Client: My target is a DUF488 domain-containing protein from Methanosarcinales: MLKETYLAKMKQTGKENPDAAFIVVTRSAGHLLSPSWKLLNDYKDGRIDWAQYTERFRREMDCDLCRSEMKRIWDLSQTKDVYLVCFEKDGENCHRHILMGMMVERFGRQDIDRR

My starting design is an antibody Fv: VH: DVQLQESGPSLVKPSQTLSLTCSVTGDSITRHEWSWIRKFPGNRLEYMGYVFFKDEIYYNPSLKSRISITRDTSKNQYYLDLNSVTTEDTATYYCANFSKFYWGQGTLVTVSA VL: DIVLTQSPATLSVTPGNSVSLSCRASQSVDEFLHWYQQKSHESPRLLIKFANIQESGIPSRFSGSGSGTDFTLSINSVETEDFGMYFCQQSERENPTFGGGTKLEIK

How does it sit?

Consultant: Every structure and outcome here is computed, not measured. Numbering is sequential along each chain; HC and LC mark the binder's heavy and light chains, and unprefixed residues are the target's.

HC E33 and HC E56 form salt bridges with R27, while HC F52 and HC F53 lie against L32. Backbone hydrogen bonds hold A29, G30 and L32. The light chain covers L7, W37 and F87 and pairs charges with K44 and D45. This design is our first reference.

Client: Quick sanity check on HC F53V + LC F50I + LC E94I: gain, loss, or wash?

Consultant: A predicted loss. HC F53 rests against L32, C63, L65 and C66, whereas valine only grazes the leucines. Both light-chain replacements keep their partners, so the poorly filled hydrophobic patch is the likeliest cause.

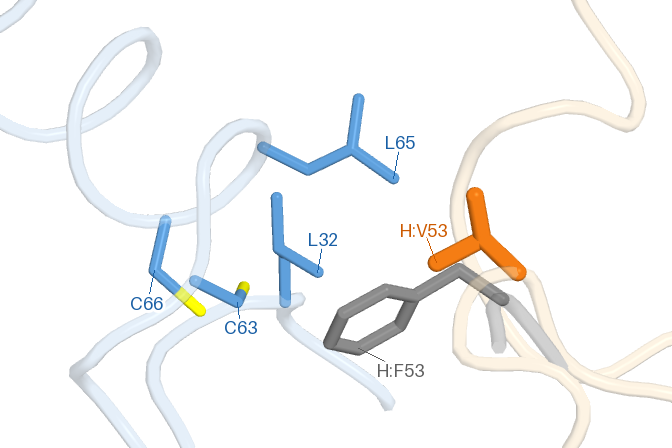
HC F53V beside L32, C63, L65 and C66, with the old side chain gray, the new orange and target residues blue. These views use one predicted model apiece and draw its polar contacts as dashes; only those that persist from model to model count as bonds in the text.

Client: True or false: HC F52K + HC E56L + LC F32Y + LC F50L would cost some binding.

Consultant: True, the predicted loss is large. This mutant cannot be placed reliably. Removing both an aromatic contact and a salt bridge at R27, while adding positive charge nearby, is a plausible reason.

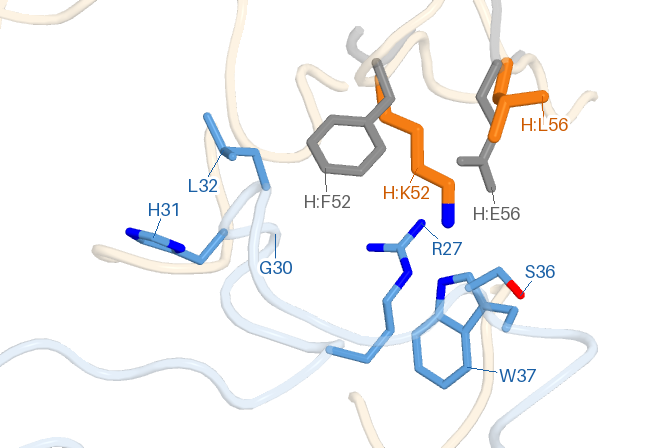
HC F52K + HC E56L laid onto the earlier pose, near R27, G30 and L32.

Client: Evaluate the effect of HC S99D + LC F32G + LC K49Y + LC S91G on affinity.

Consultant: Predicted affinity decreases. Backbone hydrogen bonds to A29, G30 and L32 disappear, and LC G32 scarcely reaches F87, where the ring sat. Either loss could contribute.

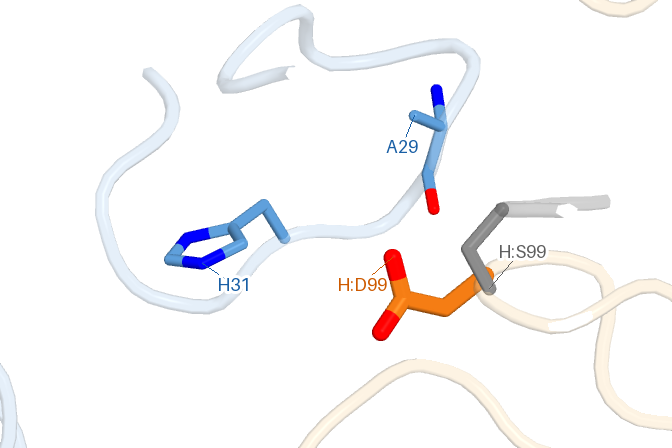
HC S99D beside A29 and H31.

Client: What's the likely effect of HC E33Q + HC F98Y + HC S99G?

Consultant: No real change is predicted, so the reference stays. HC Q33 trades the R27 salt bridge for a hydrogen bond and keeps the backbone bond to G30. HC G99 loses serine's hold on A29, apparently tolerably in this combination.

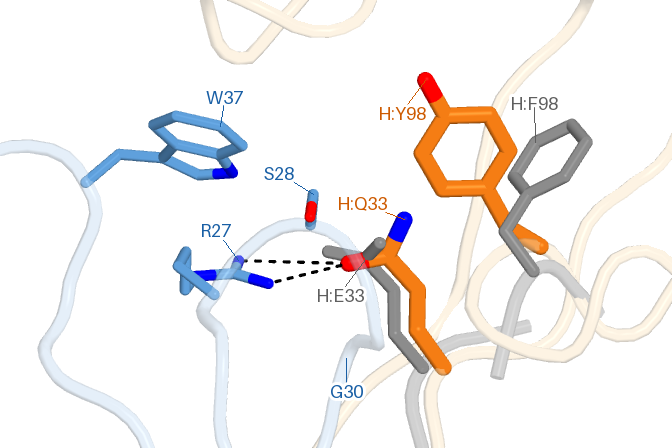
HC E33Q + HC F98Y near R27, S28 and G30.

Client: Should I prioritize HC S99N + LC F50K + LC R93F?

Consultant: No, predicted binding falls sharply. The mutant has no dependable placement, so its contacts are unknown. It removes the arginine that pairs with D45 and puts a charge where a ring meets hydrophobic L7; both may hurt.

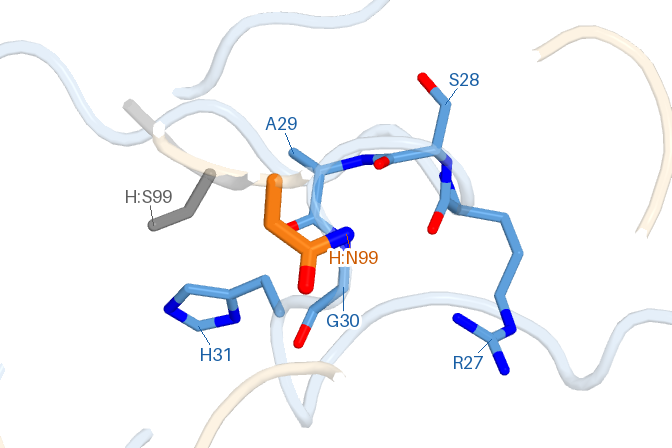
HC S99N laid onto the earlier pose, near A29, G30 and H31.

Client: HC E33Q + HC K54R + HC F98Y + HC S99P: gain, loss, or wash?

Consultant: A predicted gain, and this becomes the reference. HC P99 gives up the backbone bond to A29 but nestles against A29 and H31. HC R54 leaves C63, and new hydrogen bonds join HC H32 to L32 and HC Y50 to W37. The other two mutations appeared in the neutral mutant, which suggests the loop-stiffening proline, the arginine, or both matter.

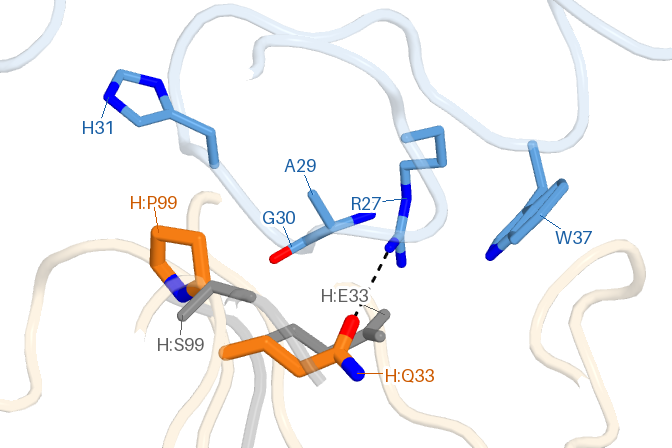
HC E33Q + HC S99P near R27, A29, G30 and H31.

Client: True or false: HC Q33E + HC D55G + HC Y98F + HC P99S would cost some binding.

Consultant: True, modelled binding drops. HC E33 regains its salt bridge and HC S99 its backbone bond, but the new bonds from HC H32 and HC Y50 vanish. HC R54 remains, so arginine alone seems insufficient.

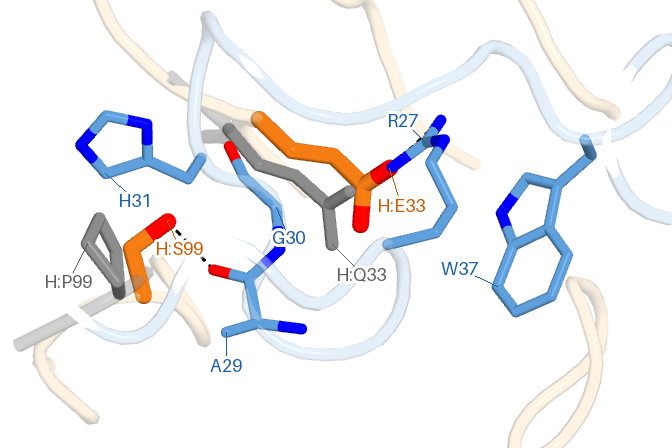
HC P99S + HC Q33E near R27, A29 and G30.

Client: Evaluate HC T30D + LC R93E + LC E94Q.

Consultant: No discernible effect on predicted affinity; the reference stands. HC D30 makes closer contact with L65, while HC R31 loses a salt bridge to E69. Both light-chain positions meet W37 as before, suggesting their charges aren't critical.

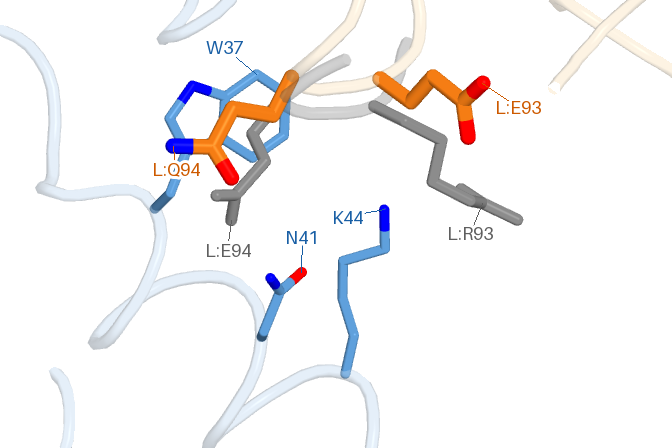
LC E94Q + LC R93E near W37, N41 and K44.

Client: What's the likely effect of HC R31L + HC F53Y + HC Y98F + LC R93K?

Consultant: A predicted loss in binding. HC L31 still touches L32 but cannot pair with E69. HC Y53 adds a hydrogen bond to the L32 backbone yet loses C63, and HC P99 slips from A29. No single cause is isolated.

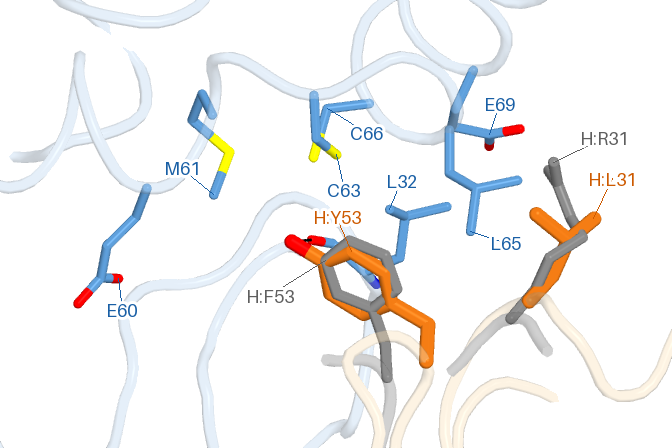
HC F53Y + HC R31L near L32, L65, C66 and E69.

Client: Should I prioritize HC R31H + HC Y50F + LC D30W?

Consultant: No, expected binding falls. The E69 salt bridge goes again, and HC F50 lacks the hydroxyl that bonds to W37. LC W30 keeps aspartate's contact with F87, so the lost polar interactions look more responsible.

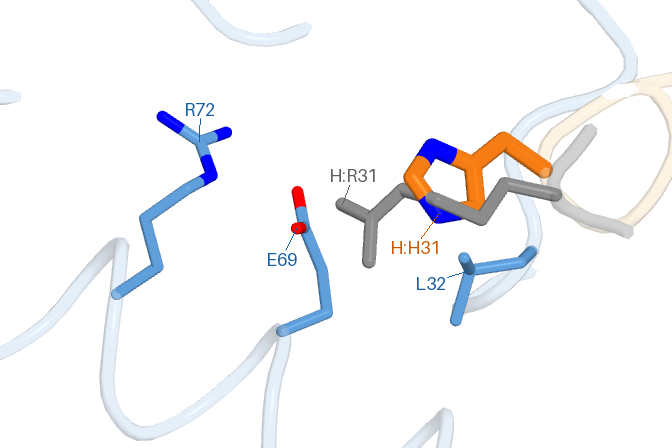
HC R31H beside L32, E69 and R72.

Client: Quick check on LC E31M + LC F32G + LC R93E: gain, loss, or wash?

Consultant: A computed gain, carried forward as the reference. Glutamate lay against F87; LC M31 instead reaches L7 and A8, a good hydrophobic match. LC G32 sheds most of the ring's contacts, LC N52 meets K11, and HC R54 bonds to the L32 and S34 backbones. LC E93 stays peripheral. Removing the ring may let the binder settle differently, though that mutation also appeared in a losing mutant, so context probably matters.

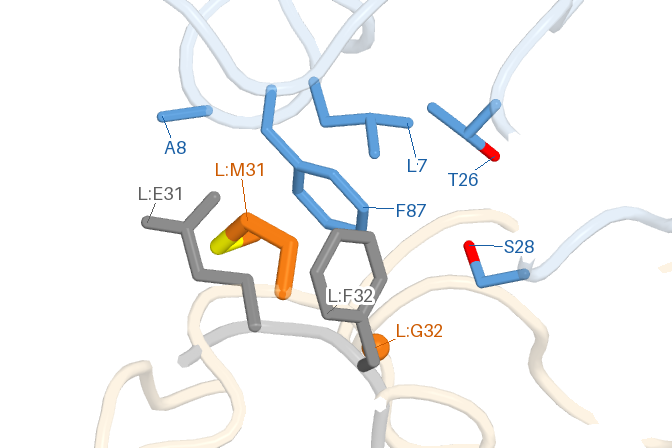
LC E31M + LC F32G near L7, A8 and F87.

Client: True or false: HC F53I + HC R54S + LC N52L would weaken binding.

Consultant: True, and greatly, by prediction. HC S54 loses arginine's backbone bonds and its salt bridge to E60, probably for lack of reach and charge. HC I53 loses C66, LC L52 leaves K11, and bonds to R27 break too.

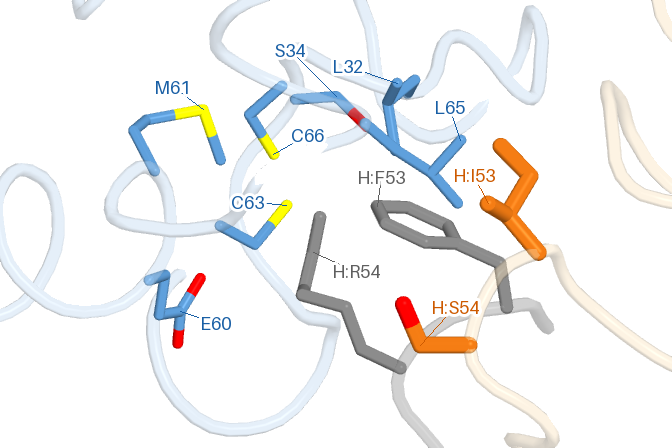
HC R54S + HC F53I near L32, S34, E60 and C66.

Client: Evaluate the effect of HC K100G + HC F101Y + LC E92K.

Consultant: Predicted affinity increases, making this the reference. The contacts don't explain why. HC G100 stays off the target, HC Y101 only brushes A29, and LC K92 keeps F87 but loses a hydrogen bond to S28 and sits near like-charged K44.

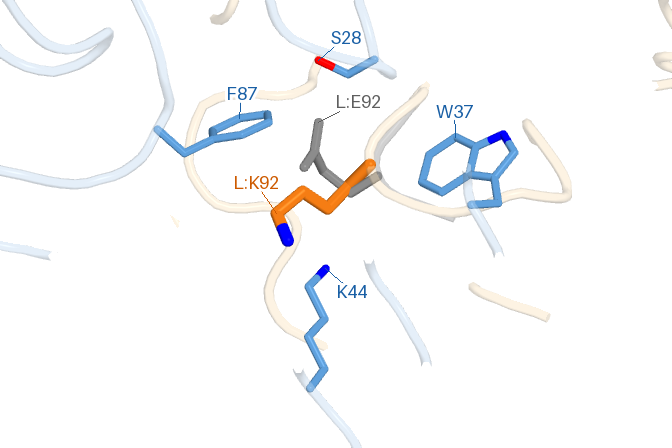
LC E92K near S28, K44 and F87.

Client: What's the likely effect of LC H34Q + LC E93M + LC E94L?

Consultant: Binding is predicted to weaken. The hydrophobic replacements gain nothing evident at W37, and LC Q34 loses a faint touch on S28. The cost may be indirect: HC R54 parts from E60, and LC F50 from S28.

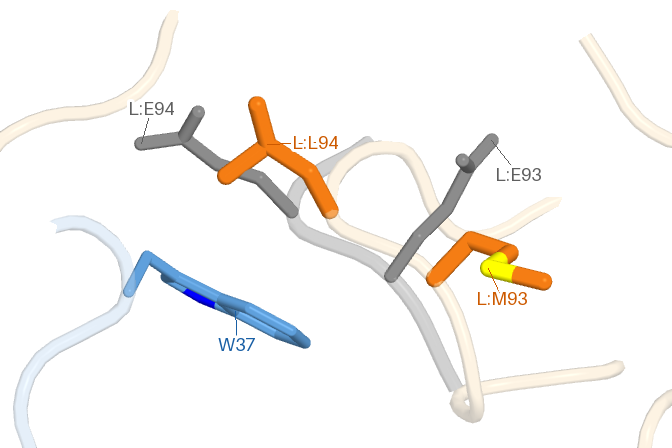
LC E94L + LC E93M beside W37.

Client: Should I prioritize HC Y98W + LC F50I + LC N52G?

Consultant: No, computed binding falls steeply. HC Y98 lies along S28, A29 and G30, whereas the bulkier tryptophan meets W37 instead. LC I50 loses V24 and S28, and LC G52 loses K11. Together they appear to undo a close fit.

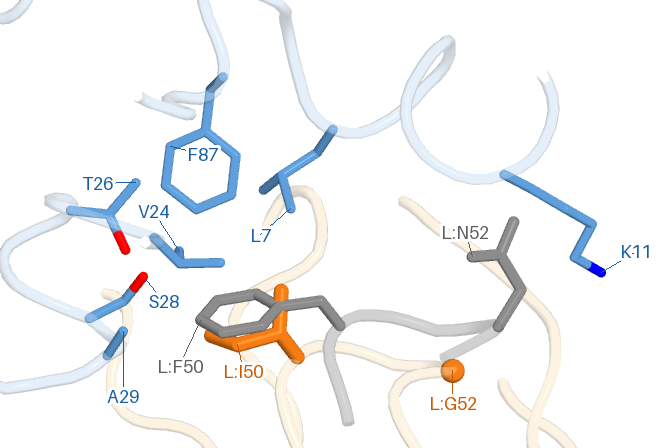
LC F50I + LC N52G near L7, K11, V24 and S28.

Client: HC T30D + LC M31E + LC G32F + LC I53V: gain, loss, or wash?

Consultant: A large predicted loss. LC E31 leaves L7 and A8 for F87, and both LC V53 and LC N52 lose K11. LC F32 regains broad contact without rescuing the mutant. HC D30 keeps L65 and was tolerated earlier, so I suspect the light-chain mutations.

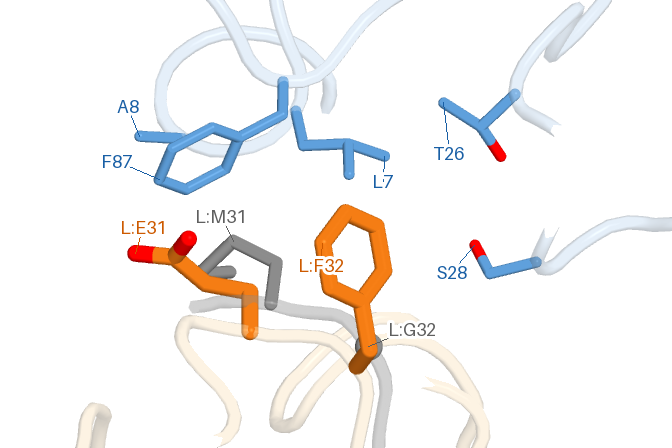
LC G32F + LC M31E near L7, A8, S28 and F87.

Client: Which design comes out best?

Consultant: The current reference, predicted to bind far better than the start, with a confidently modelled interface. It carries HC E33Q + HC K54R + HC F98Y + HC S99P + HC K100G + HC F101Y + LC E31M + LC F32G + LC E92K + LC R93E.

Its sequence is: VH: DVQLQESGPSLVKPSQTLSLTCSVTGDSITRHQWSWIRKFPGNRLEYMGYVFFRDEIYYNPSLKSRISITRDTSKNQYYLDLNSVTTEDTATYYCANYPGYYWGQGTLVTVSA VL: DIVLTQSPATLSVTPGNSVSLSCRASQSVDMGLHWYQQKSHESPRLLIKFANIQESGIPSRFSGSGSGTDFTLSINSVETEDFGMYFCQQSKEENPTFGGGTKLEIK

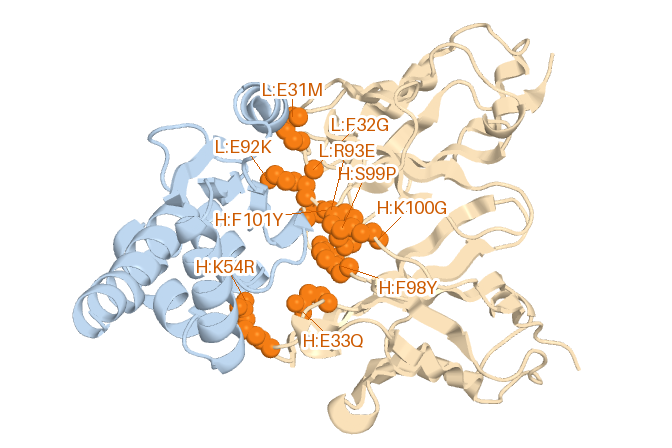
The final complex, target pale blue and binder pale orange, with side chains that differ from the start as orange spheres.

Client: What does this target want from a binder?

Consultant: Mutations came in groups, so individual roles are inferred. Around R27 to G30, the predictions favor aromatic HC F52 and HC Y98, rigid HC P99, polar HC Q33 and acidic HC E56. They also favor HC F53 against L65, the HC Y50 hydroxyl at W37, and the long, positive HC R31 and HC R54 facing E69 and E60. Around L7 and K11, they prefer hydrophobic LC M31, LC F50 and LC I53, with tiny LC G32 and polar LC N52.

They argue against shrinking the rings at HC F53 or LC F50, replacing those arginines, removing HC F52 and HC E56 together, or making LC E94 hydrophobic.